Interviewer: The target is an HTH hxlR-type domain-containing protein from Burkholderiaceae, possibly a single domain of it: MKSACYAQCIMKATSTVLSDCSIAATLSLIGEKWTILILRDIFHGVTRFDDFLRRLECSPAVLSARLKTLTEAGLLRRVGYKEPGERERFEYRPTRAAVELLPVLVGLMQWGDRHLAAGGTGPVEIRSRQNGQRVSVALVDEDGQAVSPSDMAVIPLATPGAPQD

The starting design is an 80-residue minibinder: MTAYEYFLAIFWMILEYYLETDASYEEYDRLFDDLRRRYRYIIRRARDRGRGLGSDRTRREFERLMDDFEREIERGRARQ

Predicted structure:
Amino acid sequence: MKSACYAQCIMKATSTVLSDCSIAATLSLIGEKWTILILRDIFHGVTRFDDFLRRLECSPAVLSARLKTLTEAGLLRRVGYKEPGERERFEYRPTRAAVELLPVLVGLMQWGDRHLAAGGTGPVEIRSRQNGQRVSVALVDEDGQAVSPSDMAVIPLATPGAPQD
Amino acid sequence: MTAYEYFLAIFWMILEYYLETDASYEEYDRLFDDLRRRYRYIIRRARDRGRGLGSDRTRREFERLMDDFEREIERGRARQ
Repeated sequence: MKSACYAQCIMKATSTVLSDCSIAATLSLIGEKWTILILRDIFHGVTRFDDFLRRLECSPAVLSARLKTLTEAGLLRRVGYKEPGERERFEYRPTRAAVELLPVLVGLMQWGDRHLAAGGTGPVEIRSRQNGQRVSVALVDEDGQAVSPSDMAVIPLATPGAPQD
Repeated sequence: MTAYEYFLAIFWMILEYYLETDASYEEYDRLFDDLRRRYRYIIRRARDRGRGLGSDRTRREFERLMDDFEREIERGRARQ
């Protein structure tokens, strides 16, 4: 009886991971083209609505809706400031959660450069300021060692708080 | 380096500090506000004096700005 219940929990947890995985949850927030490009531009120092609008080909209404979604999701903060003698203005600033998406954006860039750019290189390289070395993203283990995809195992986990029979 | 490149370098210094430490939003916002204010001041001063943004005088001002932020962030890391 215990073994049968455990097997059913494993099958259910595996199904949940494949259908409701964290990747799918992330895509519900950033899976739209303009949302990703806003995040790209944030990391290029763009903070003001009009500057986003000049750089992106989306409508003002779409831009406004995407910035609002990112703000409500906790990826951006809309911060007001007022210089002496000027009207109040607003900037959008990344949060820690948004900065933690940077490796994802770099991964998208690396893939796009390799597979979509003529000659296998894009218009931008990322390099370390400390030693001038090229920066890339890779899979690493807890010791910082690179992990080959062929050496990975996907281990389903039990759903937290799920009833046990 | 261009004026934009100096801005972007300092912008990333602040973000990196925020990512790598437990710096508060208050400290992050103060650093960003200071960057915005001081960067715009250098540009306005260059314009008012008829200097190009690539002039040696203006580049030295941007380099000093960057050095100031490096020191402030280093002090912030030591407090962590």

Where do they meet?

Designer: Binder helix 1 lies across target residues I42 to G45 and P94 to L102, a surface offering hydrophobic side chains and exposed backbone. Helix 2 faces a charged patch that includes the target's R77, E91 and R93. Every structure and effect here is a model's prediction, plausible but untested by experiment.

Interviewer: What does Y25S do, in helix 2?

Designer: It is predicted to strengthen binding greatly, and this variant becomes the incumbent, the best so far. Serine rests against target R77 just as tyrosine does. Elsewhere, binder L15, L19 and Y28 gain contact with target V99, E100 and R93 respectively, while a few interactions lapse, including Y28's hydrogen bond to the backbone of target P94. Removing the bulky ring may let both helices settle differently.

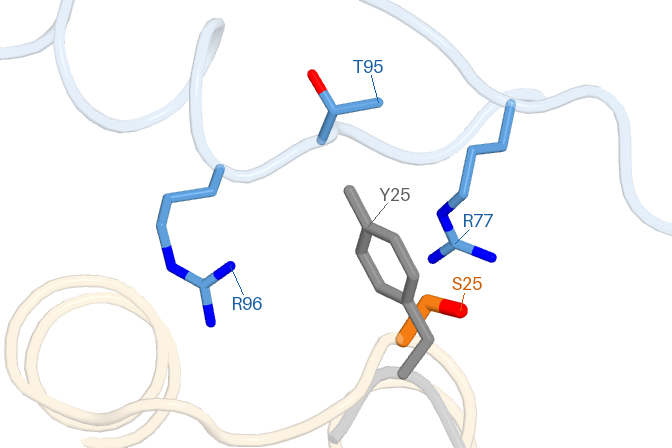
Y25S beside target R77, T95 and R96, with the old side chain gray, the new one orange and target residues blue. In every panel, a dashed line is a polar contact in that particular model; the text goes by what most predictions agree on, which may be fewer bonds.

Interviewer: Building on that, what about D29N in the same helix?

Designer: Predicted affinity is far lower, so D29 stays. The aspartate forms salt bridges with target R77 and R93, and asparagine has a similar shape without the charge. Losing those bridges is the likely cause, though the variant's modelled placement is too uncertain to describe.

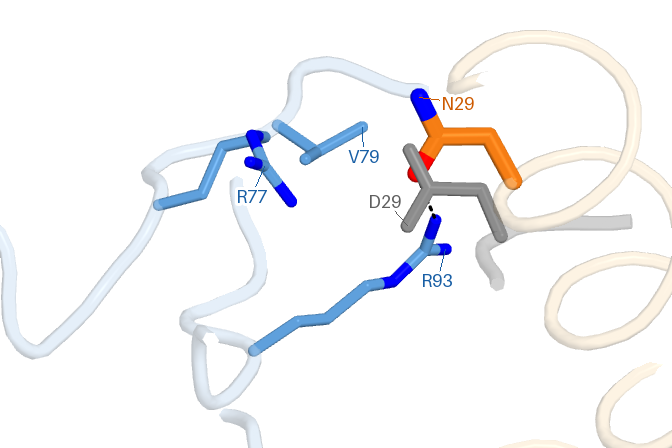
D29N with target R77, V79 and R93.

Interviewer: And Y18N, late in helix 1?

Designer: That is predicted to weaken binding sharply, and the incumbent stands. The backbone hydrogen bond to target R96 survives, but the ring's packing against target T95 and R96 disappears. Binder D22 gains a salt bridge to R96, while binder A23 loses its backbone bond there. Asparagine is probably too small and polar to cover this surface.

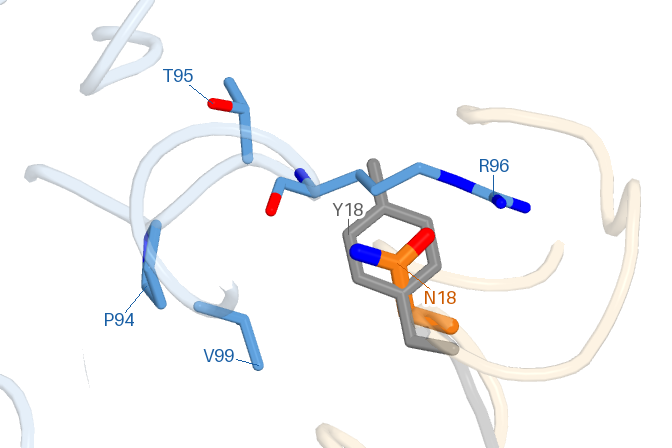
Y18N with target P94, T95, R96 and V99.

Interviewer: How does F11Y fare, in the middle of helix 1?

Designer: Predicted affinity is higher, making this the new incumbent. Either ring lies against target F43 and G45, but tyrosine trades a contact with H44 for a hydrogen bond to the backbone of target I42. Binder Y4 also gains a hydrogen bond to H44. The added hydroxyl plausibly anchors a ring that already fits.

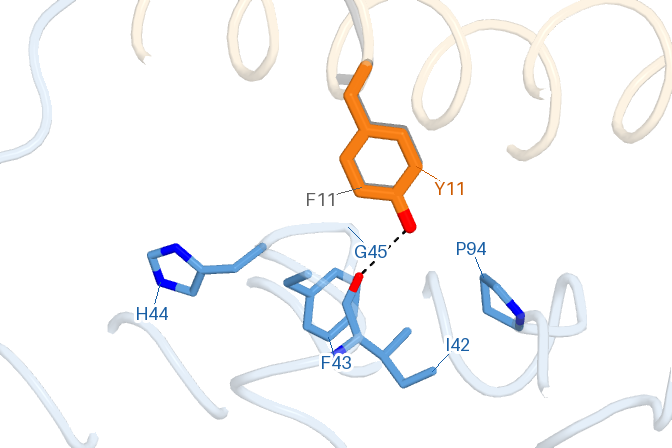
F11Y with target I42, F43, H44, G45 and P94.

Interviewer: What happens with L19V, near the end of that helix?

Designer: Predicted affinity is about the same, so leucine stays. Valine preserves the contacts with target V99 and E100 and adds one with R96. A smaller hydrophobic side chain seems sufficient here.

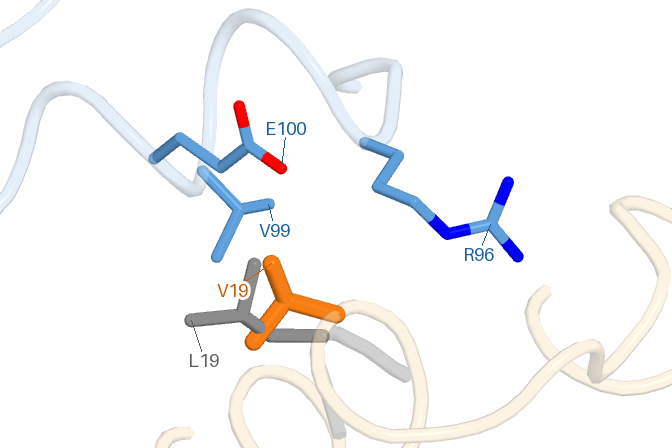
L19V with target R96, V99 and E100.

Interviewer: Suppose it comes as part of L19V+D22G+S25D.

Designer: Modelled binding hardly changes, and the incumbent remains. Binder D25 adds a salt bridge to target R77, and V19 touches target R96 and V99 but no longer E100. In the binder's loop, position 22 only grazes R96 with either residue, and T21 loses its backbone bond to it. Gains and losses may cancel, but this variant cannot separate them.

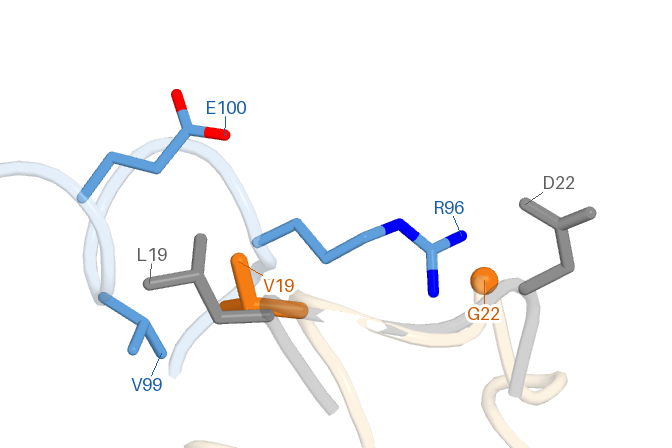
L19V and D22G with target R96, V99 and E100.

Interviewer: What about replacing three tyrosines, Y11F+Y18L+Y28F?

Designer: The combination is predicted to weaken binding and is dropped. F11 cannot make the hydrogen bond to target I42. L18 keeps hold of target R96 but leaves T95, while F28 in helix 2 preserves the packing against target R93 and P94. Undoing the favorable F11Y probably contributes, although the other replacements may share the cost.

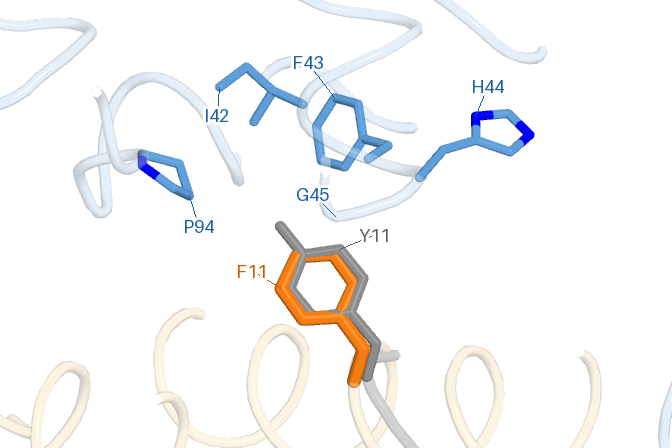
Y11F with target I42, F43, H44, G45 and P94.

Interviewer: And D29A+D33N+R40E, all along helix 2?

Designer: Predicted affinity falls steeply, so none is kept. D29's salt bridges to target R77 and R93 vanish, as does D33's to R93. The binder shifts, bringing A29 and N33 against target Y81, and position 40 goes from brushing target E83 to having no stable partner. As with D29N, the result suggests that the two arginines need acidic partners.

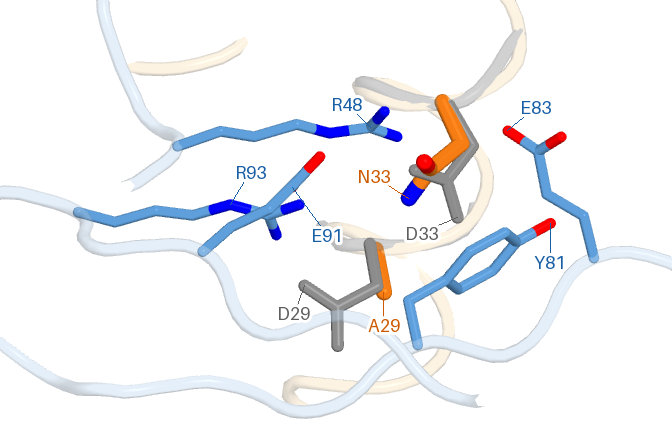
D33N and D29A with target R48, Y81, E83, E91 and R93, the old binder superimposed on the new pose.

Interviewer: What does L15I do in helix 1?

Designer: It lowers predicted affinity, and L15 is retained. Leucine reaches both F43 and V99 on the target, whereas isoleucine touches P94 instead. Binder F7 and W12 gain contacts, but Y11 loses target F43, and Y18 loses target T95 and its backbone bond to R96. Branching closer to the backbone apparently disturbs the surrounding fit, even at equal size.

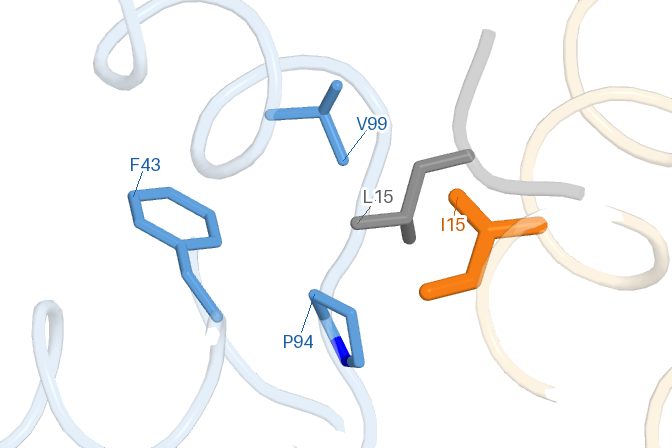
L15I with target F43, P94 and V99.

Interviewer: How about L19N+D22Q+A23W, where helix 1 runs into the loop?

Designer: Binding is predicted to be much weaker, leaving the incumbent in place. N19 keeps target V99 but loses E100. Q22 remains at the fringe of target R96, and W23 retains the backbone bond to it. Those modest changes do not explain so large a drop. A polar residue against V99 or a bulky one in the loop could be responsible.

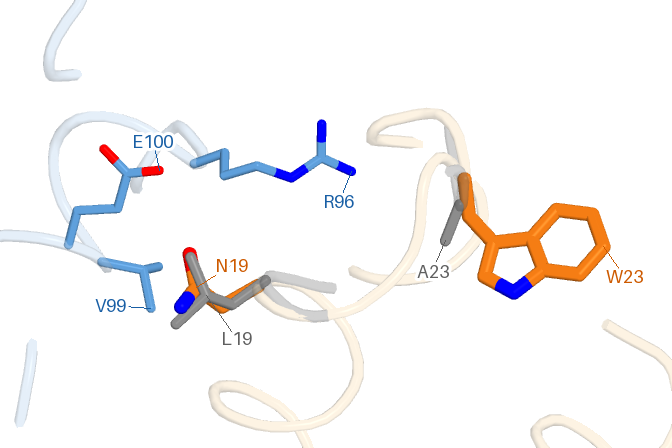
L19N and A23W with target R96, V99 and E100.

Interviewer: And A9G, earlier in helix 1?

Designer: Predicted affinity is essentially level, and alanine stays. Its methyl group rests against target R129, which glycine scarcely reaches, so that contact appears to matter little.

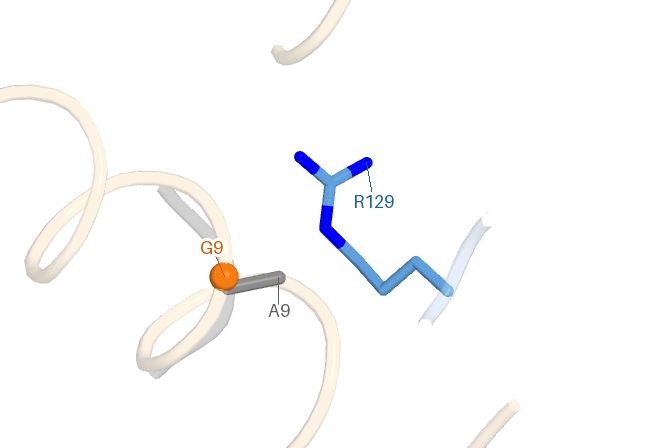
A9G with target R129.

Interviewer: What comes of W12F+L19V+S25D, spanning both helices?

Designer: Together they are predicted to strengthen binding, and all three enter the incumbent. Position 12 gives up tryptophan's hydrogen bond to the backbone of target F43, and phenylalanine packs against target L102. V19 maintains contact with target V99 and E100, and D25 adds the salt bridge to target R77. Since L19V and S25D make little difference alongside D22G, W12F is a plausible contributor, but no variant tests it alone.

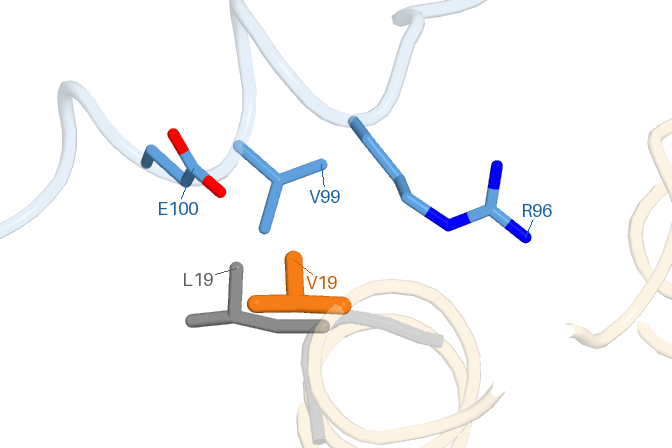
L19V with target R96, V99 and E100.

Interviewer: On that background, what does Y18L do by itself?

Designer: It leaves predicted affinity about where it is, so Y18 remains. Here leucine reproduces both the packing against target T95 and R96 and the backbone bond to R96. Set beside Y18N, this suggests the position needs nonpolar bulk, which need not be aromatic.

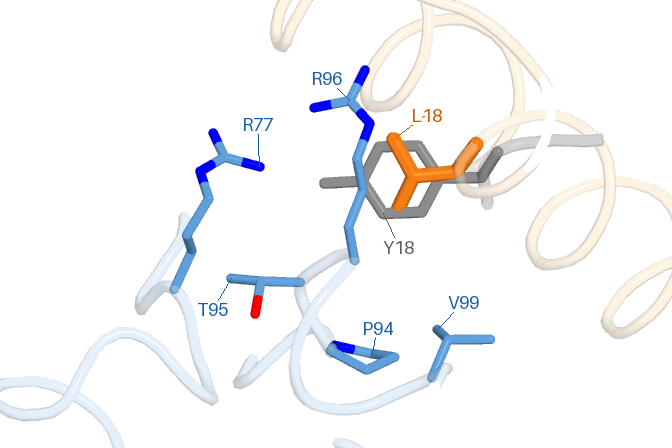
Y18L with target R77, P94, T95, R96 and V99.

Interviewer: What about M13D in helix 1?

Designer: No real change in binding is predicted, and it is not adopted. Methionine only skims target R129, whereas aspartate forms a salt bridge with it. Meanwhile, binder V19 loses target E100. A bridge at the rim may barely repay the cost of taking water away from its charges.

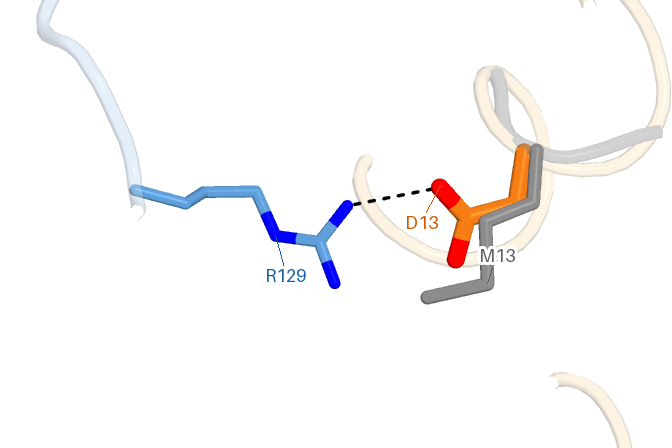
M13D with target R129.

Interviewer: And D22E in the loop?

Designer: Predicted affinity is similar, so D22 stays. Both acids make only glancing contact with target R96, and binder T21 loses its backbone bond to that residue. The extra length seems to offer nothing.

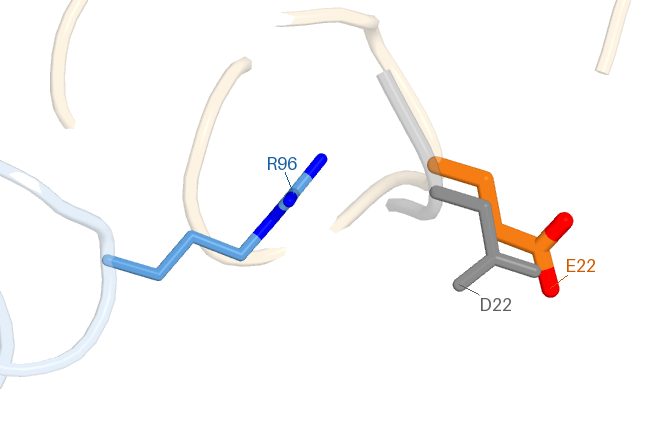
D22E with target R96.

Interviewer: Which design comes out best overall?

Designer: The incumbent carrying F11Y+W12F+L19V+Y25D relative to the start. Its predicted affinity is far higher than the starting design's, and its interface is modelled with confidence. Its sequence is: MTAYEYFLAIYFMILEYYVETDASDEEYDRLFDDLRRRYRYIIRRARDRGRGLGSDRTRREFERLMDDFEREIERGRARQ

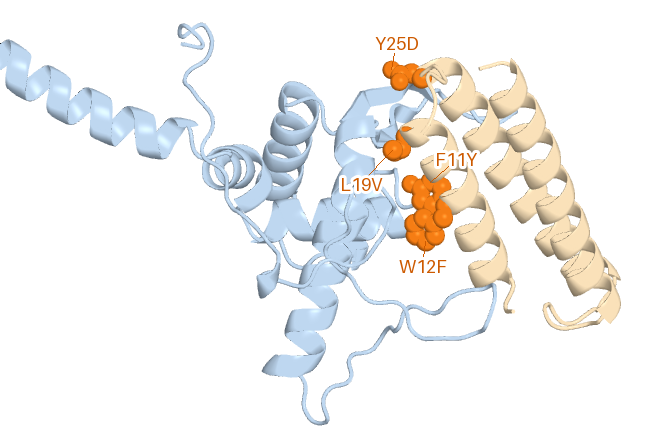
The final complex, with the target pale blue, the binder pale orange and the side chains that differ from the start as orange spheres.

Interviewer: So what does this target want from a binder?

Designer: On helix 1, the predictions favor a closely fitted, mostly hydrophobic face. That means tyrosine at 11 to bond with the backbone of target I42, leucine at 15 to span target F43 and V99, and tyrosine or leucine at 18 against target T95 and R96. Leucine or valine serves at 19. Phenylalanine at 12, against target L102, is favored in combination with V19 and D25.

On helix 2, they favor a small residue at 25, serine or aspartate, and acids facing target R77 and R93. The evidence is clearest for binder D29, with D33 a likely supporter.

They argue against neutralizing D29, or placing tyrosine at 25, isoleucine at 15 or asparagine at 18, and against L19N+D22Q+A23W as a set. Adjusting peripheral contacts through binder positions 9, 13 or 22 alone makes little predicted difference.